Recognition of a universal stress protein by a minibinder

A protein surface built from both helix and strand poses a mixed chemical problem. A partner must cover nonpolar side chains, accommodate nearby charges, and replace the hydrogen bonds that polar groups lose when water is displaced. Here the surface belongs to a universal stress protein from Alphaproteobacteria, and the partner is a 65-residue minibinder.

Target sequence: MTKQILVATDGSKTAGRAVAFASEMAARFEVPLTILHVLHHDRPPQEMSHMADVEHMLDDVTRRAEPDFVNTPGTMADLFRASTDSDKRARLVMMIGDHIVDNAAEDARKAGVTSVDTRVADGDPVETILDTAQDVGADMIVVGSRGLGGLKGLLLGSVSDKVSRHAPCTVTTVR

Starting binder sequence: HPMTLAERIVSPVLDYLRDMVKDDPDAIIEIEPPDPDDPDSDYYTITFRIGDDELTVDLKIPKEQ

Predicted structure:
């Protein structure tokens, strides 16, 4: 019997389907749900701008931005281009990660999950997903088959493949 | 006889999908077990379709040793 579910999300539409499925299962099994986002420090600005509901997320980031991002021109790609040092970029990446998991947690609670935990972590996506699953005692890992990848959509598919090959528990891939 | 590990995991997913489509005669739920002739085929694939909505879930269940 499933006792703890972990879902990984990168904020894409496909990841949103994975979160919805994981939330329905967690509510149905009456078990905790952990929502993990692995930070995207190395993604090009154009890929970051394809995050779900870019205009809505940009409004949140702009209103909550550090003073260094005030008056930055109007897209996520422009915000990343205007970031001239690694500390400012890292803070923007973290704010995006927090937004992604907070929205997913709200959706999970609306689906009826009573125990929702969020994690934002840095590192290799495969290693981080597997390490988090071990840390929380997950016996089901839910991932999307694709992520935010443009030209590299296969690489995000390879994350789901590698997690499936190495996980000691059930892996669910949502397409 | 007791349920296999696969049955314990796949059956709840099927129950969820059936609840989503309750009384819809046009809904399609298909189960594709692993291909016994392909050593890399170790997933159950469950496909749900209603109208333009399609959800596919691949369930890799750890093999019992």
């Amino acid at each position: 019997m499933t006792k703890q579910i972990l879902v990984a999300t990168d904020g894409s539409k496909t990841a949103g389907r994975a979160v919805a499925f994981a939330s329905e299962m967690a509510a149905r099994f009456e078990v905790p749900l952990t929502i993990l986002h692995v930070l995207h420090h190395d993604r090009p600005p154009q890929e970051m701008s394809h995050m779900a509901d870019v205009e809505h997320m940009l409004d949140d980031v702009t209103r909550r931005a550090e003073p260094d991002f005030v008056n930055t021109p109007g897209t996520m790609a422009d915000l990343f281009r205007a970031s001239t040092d690694s500390d400012k970029r890292a803070r923007l990446v973290m704010m995006i990660g927090d937004h992604i998991v907070d929205n997913a947690a709200e959706d999970a609670r609306k689906a009826g999950v009573t125990s929702v935990d969020t994690r934002v972590a840095d590192g290799d996506p495969v290693e981080t997903i597997l390490d988090t699953a071990q840390d929380v005692g997950a016996d089901m890992i839910v991932v999307g088959s694709r992520g935010l990848g443009g030209l590299k959509g296969l690489l995000l598919g390879s994350v789901s493949d590698k997690v499936s090959r190495h996980a000691p528990c059930t892996v669910t891939t949502v397409r | 006889h007791p349920m296999t590990l696969a049955e314990r995991i796949v059956s709840p997913v099927l129950d969820y999908l059936r609840d989503m489509v309750k009384d819809d005669p046009d809904a399609i739920i298909e189960i594709e077990p692993p291909d016994p002739d392909d050593p890399d085929s170790d997933y159950y694939t469950i496909t749900f379709r209603i109208g333009d909505d399609e959800l596919t879930v691949d369930l890799k269940i750890p093999k019992e040793q």

Every structure and outcome below reflects a computed view of the interface rather than a laboratory measurement. Each mutant is made from, and compared with, the best binder so far, called the baseline. The first baseline is the starting design, which has no reliably predicted position on the target.

Mutant 1. The predicted consequence of V13R and D58N is weakened binding. One mutation puts a long cation in place of a small hydrophobic side chain in the binder's first helix, and the other removes a negative charge from its third strand. Neither this mutant nor the baseline can be placed with confidence, so contacts cannot explain the difference. Both mutations are dropped.

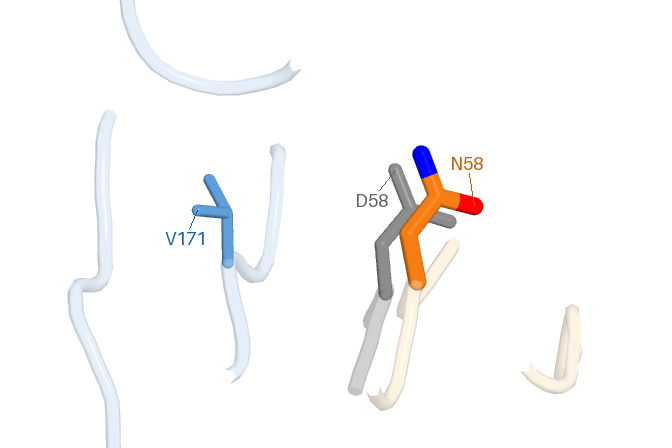
D58N near target V171, with the old binder laid onto the new pose; the old side chain is gray, the new one orange and the target blue. The close-ups each come from a single predicted structure, whose polar contacts are dashed; a bond that most other predictions lack is treated as absent in the text.

Mutant 2. The modelled outcome of R8Q and S41F for engagement of the target is a large improvement. The binder now takes a defined position, with its first helix against a largely nonpolar patch and its third strand paired with the target's last strand. The new side chains themselves make only glancing contact, Q8 with target M1 and F29, and F41, in the second strand, with target A167. Removing a charge beside nonpolar groups may help, but such light contacts do not account for the gain. This mutant becomes the baseline.

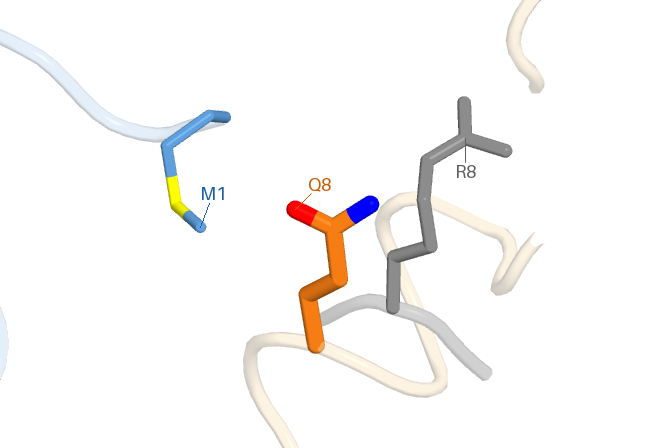
R8Q beside target M1.

Mutant 3. With Q8V, T56F, V57A and D58P, predicted affinity is much lower than that of the baseline, and the binder's placement becomes uncertain. In the baseline, binder T56 and D58 form backbone hydrogen bonds with target R175 and T173 respectively, while V57 between them rests on target F21. Proline has no amide hydrogen to donate and cannot replace the salt bridge from D58 to target R175, and alanine offers less surface than valine. Disrupted strand pairing is a plausible cause, though no mutation is isolated. The baseline stands.

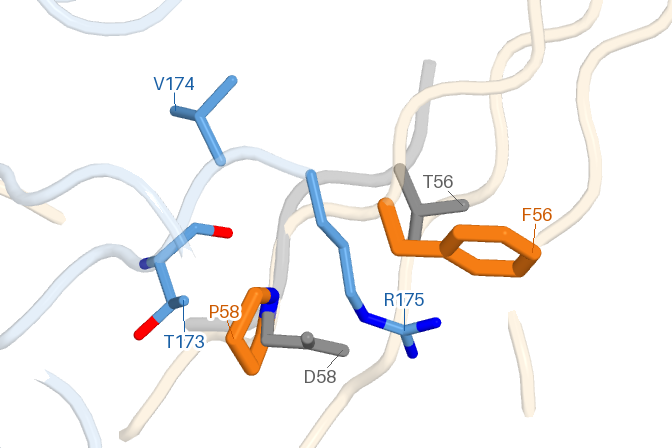
T56F and D58P laid onto the earlier design's pose, with target T173, V174 and R175.

Mutant 4. The likely effect of L5V and V57E is that binding gets much weaker, with no dependable arrangement of the complex predicted. Binder L5, early in the helix, lies against target M1, and valine has a shorter reach. Glutamate at 57 would bring a carboxylate up to the ring of target F21, probably shedding water with little in return. Neither mutation is kept.

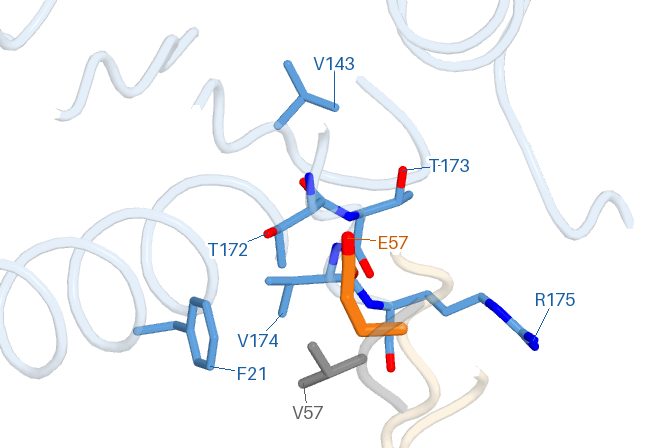
V57E laid onto the earlier design's pose, with target F21, V143 and T172 through R175.

Mutant 5. The computed consequence of P12L, Y16N, E54A and D58N is greatly weakened binding. In the helix, Y16 covers target F21, E24 and M25, whereas N16 reaches only E24, to which it hydrogen bonds. In the strand, A54 loses a backbone hydrogen bond to target R17, and N58 keeps its pairing but loses the salt bridge to target R175. Binder I9 also leaves target T170. These losses apparently outweigh new contacts from L12 to target M25 and R28, and from binder V13 to target M25. The baseline is unchanged.

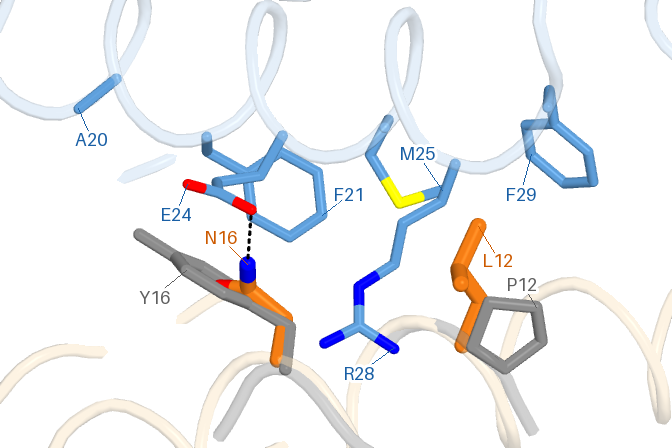
Y16N and P12L among target F21, E24, M25, R28 and F29.

Mutant 6. The predicted outcome of Y16E and E54D for engagement of the target is a loss. D54 preserves the backbone hydrogen bond to target R17. E16 gains a salt bridge to target R28, but it gives up the tyrosine's contact with target F21 and sits close to the like charge of target E24. The ion pair seems insufficient to offset repulsion and lost aromatic packing, and the mutant is set aside.

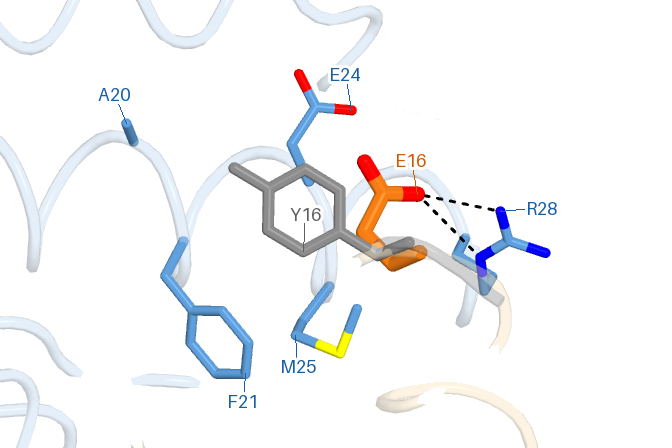
Y16E with target A20, F21, E24, M25 and R28.

Mutant 7. For I9V with Y16D, computed affinity is lower than that of the baseline. Binder I9 spans target M140 and T170, while the shorter valine reaches only M140. D16 meets the same attraction to target R28 and repulsion from target E24 as glutamate does, and retains none of the tyrosine's packing. A new hydrogen bond from binder Q8 to the backbone of target M1 appears not to compensate. Neither mutation goes forward.

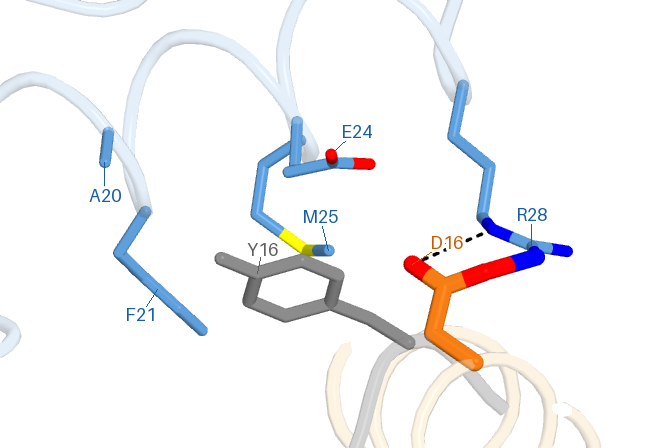
Y16D with target A20, F21, E24, M25 and R28.

Mutant 8. The expected effect of E54R and P62A, at opposite ends of the third strand, is that binding gets weaker. R54 loses the backbone hydrogen bond to target R17 and merely brushes that residue, itself a cation. The ring of P62 sits against target C169 and T170, whereas alanine only grazes T170. Both ends of the strand may therefore be less secure, despite added packing between binder K60 and target S164. The baseline holds.

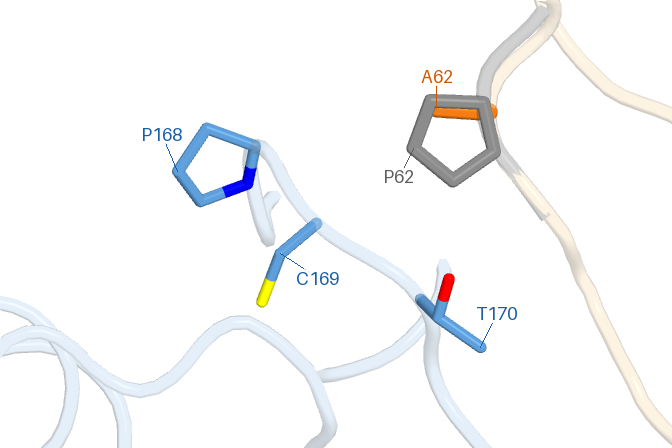
P62A beside target P168, C169 and T170.

Mutant 9. The modelled consequence of D15S and P62D is greatly weakened binding, with no well-defined position for the binder. D15, in the helix, makes only marginal contact with target R28, so it has little visible to lose. P62D is the more suggestive change, since it replaces a rigid, nonpolar ring against target C169 and T170 with a strongly hydrated charge. Both mutations are discarded.

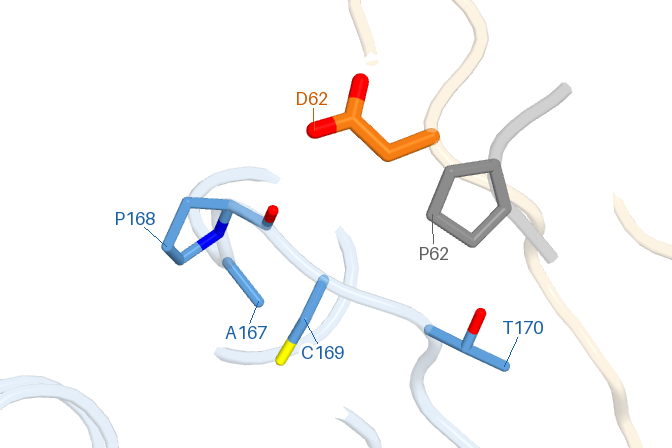
P62D beside target A167, P168, C169 and T170.

Mutant 10. The computed outcome of Q8R and L59K for engagement of the target is a large loss, and the docking becomes uncertain. Q8R restores the starting arginine near target M1 and F29. L59K puts a charge where leucine lies against target T172, in the middle of the paired strand. Either cation could be costly to bury, and their effects cannot be separated. The baseline keeps Q8 and L59.

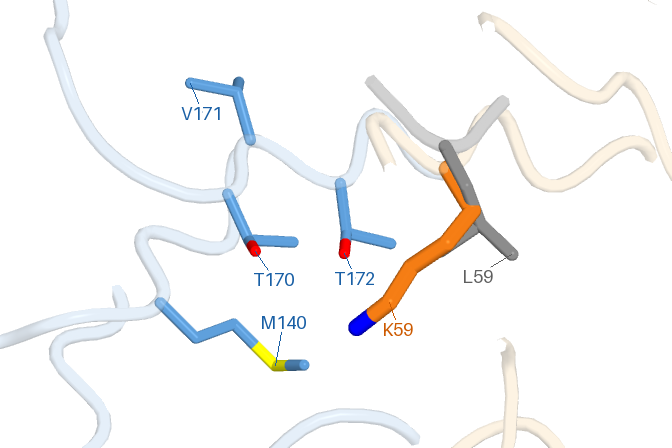
L59K laid onto the earlier design's pose, with target M140, T170, V171 and T172.

Mutant 11. With T56W, V57R, L59Y and K60W, expected affinity is far below that of the baseline, and no trustworthy binding geometry emerges. Three large aromatic groups enter the pairing strand, and arginine replaces the valine that meets target F21. Also replaced is K60, which pairs through its backbone with target V171 and hydrogen bonds to the backbone of target S164. Crowding and buried charge are both reasonable explanations. None of the mutations is retained.

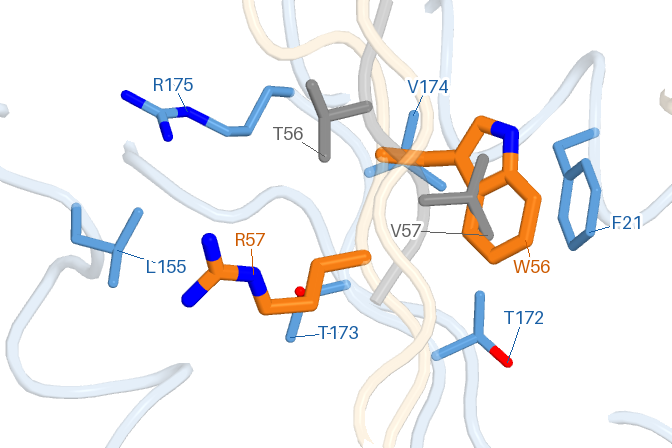
T56W and V57R with target F21, L155 and T172 through R175.

Mutant 12. The predicted effect of D58G and K60Y is that binding gets much weaker, leaving the binder without a settled placement. Both positions can in principle still pair through the backbone, but glycine cannot form the salt bridge to target R175, and tyrosine is unlikely to reproduce the lysine's bond to target S164. Glycine may also loosen the strand. The baseline remains.

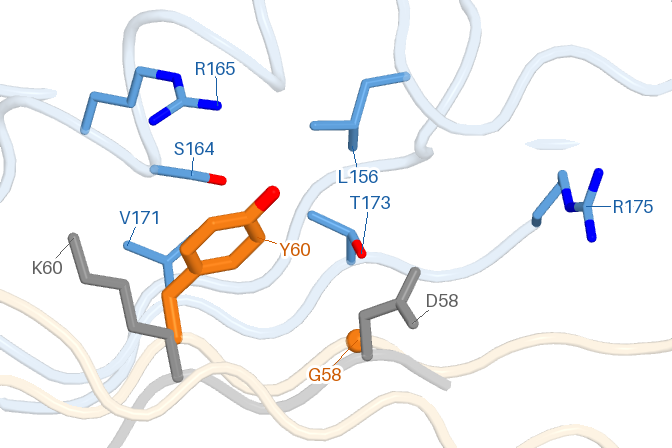
K60Y and D58G with target S164, R165, V171, T173 and R175.

Mutant 13. The predicted consequence of P12A and V57I is strengthened binding. A12 keeps the proline's contact with target F29 and adds target M25, while restoring an amide hydrogen that may steady the helix. I57, one carbon larger than valine and similarly suited to a strand, stays on target F21 and also reaches target V174. Either modest nonpolar change could supply the gain. Both enter the baseline.

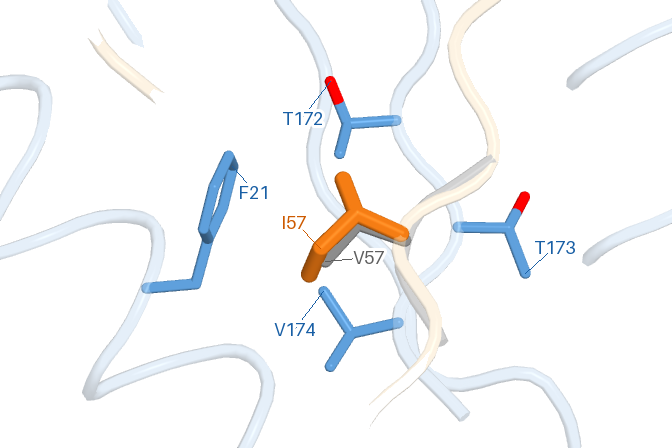
V57I with target F21, T172, T173 and V174.

Mutant 14. The modelled outcome of V13T, V21A, T56I and E64D for engagement of the target is an improvement. T13 lies against target F21 as the similarly shaped valine does, and I56 preserves the threonine's backbone pairing and packing with target R175. Binder positions 21, in the helix, and 64, in a loop, have no persistent target contact before or after. Binder Y16 loses touch with target M25, and I57 with target V174, so the contacts do not explain the gain. All four mutations are carried forward.

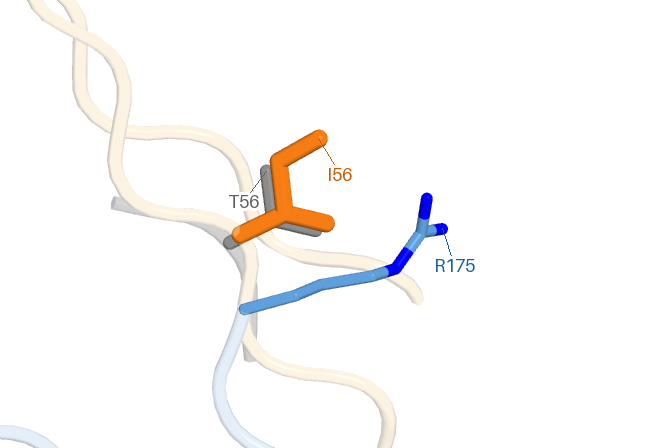
T56I beside target R175.

Mutant 15. For Y16E with K60V, predicted affinity is much lower than that of the new baseline. E16 again trades contact with target F21 for a salt bridge to target R28 and an unfavorable approach to target E24. V60 maintains backbone pairing with target V171 but has no side-chain donor for target S164. Binder L5 also leaves target M1. Together these losses probably outweigh the relief of a like-charge contact between binder D19 and target E24. The mutant is not adopted.

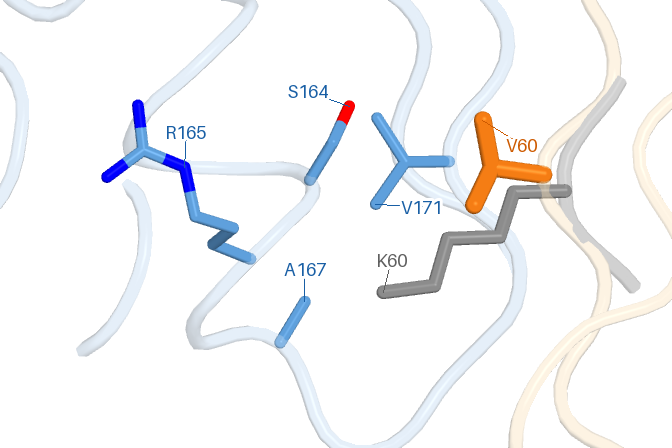
K60V with target S164, R165, A167 and V171.

Mutant 16. The expected effect of Q8L, D15Y, D58W and I61Y is that binding gets much weaker, and the complex is no longer confidently modelled. In this baseline, Q8 nestles against target M1 and F29 and hydrogen bonds to target T2, a polar role that a leucine side chain cannot fill. D58W removes the salt bridge to target R175. The tyrosines add bulk where D15 and I61 only skim target R28 and T170, respectively. Lost polar contacts and crowding may both contribute, and the baseline stands.

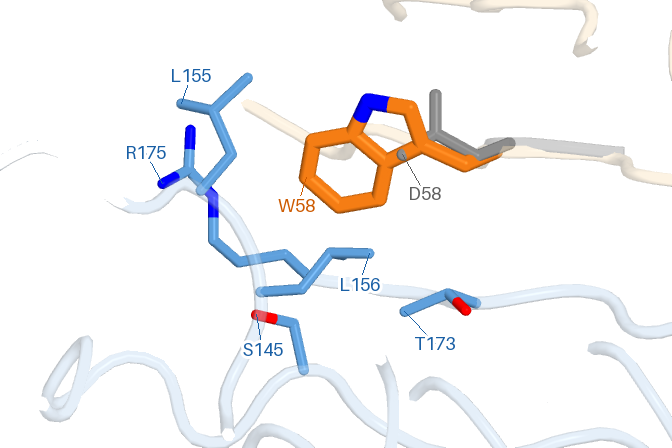
D58W with target S145, L155, L156, T173 and R175.

The best design overall is mutant 14, which carries R8Q, P12A, V13T, V21A, S41F, T56I, V57I and E64D. Its interface is modelled with confidence, and its predicted binding is far better than that of the starting design.

Final binder sequence: HPMTLAEQIVSATLDYLRDMAKDDPDAIIEIEPPDPDDPDFDYYTITFRIGDDELIIDLKIPKDQ

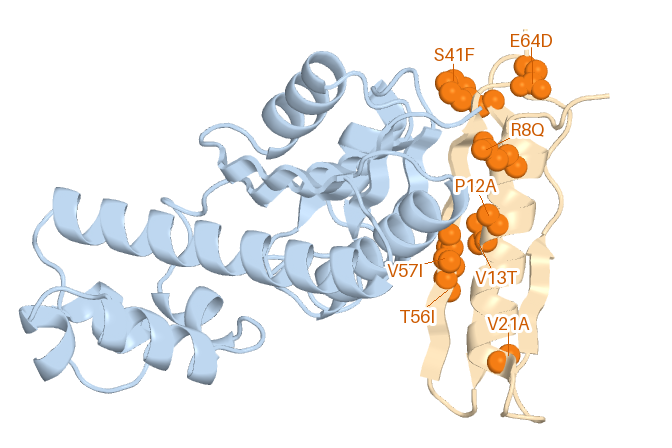
The final complex, with the target pale blue, the binder pale orange and the side chains that differ from the start as orange spheres.

The predictions favor a binder that pairs a strand with the target's last strand and lays a helix over the adjoining nonpolar patch. Because every mutant combines mutations, the preferences of single positions remain inferences. Along the binder strand, positions 56, 58 and 60 pair with target R175, T173 and V171. The favored side chains are isoleucine or threonine at 56, aspartate at 58 for the salt bridge, and lysine at 60 to reach the backbone of target S164. Aliphatic residues suit 57 and 59, against target F21 and T172, while binder E54, L55 and P62 make the contacts at the strand's ends.

Along the binder helix, the predictions favor leucine at 5 and isoleucine at 9 for nonpolar packing, neutral glutamine at 8 to hydrogen bond with target T2, compact side chains at 12 and 13, and tyrosine at 16 across target F21 and E24. They disfavor charges at binder positions 57, 59 and 62, proline or glycine at 58, and large aromatic groups along the pairing strand. They also disfavor an acid at 16, whose salt bridge to target R28 comes with a like-charged neighbor and the loss of aromatic contact.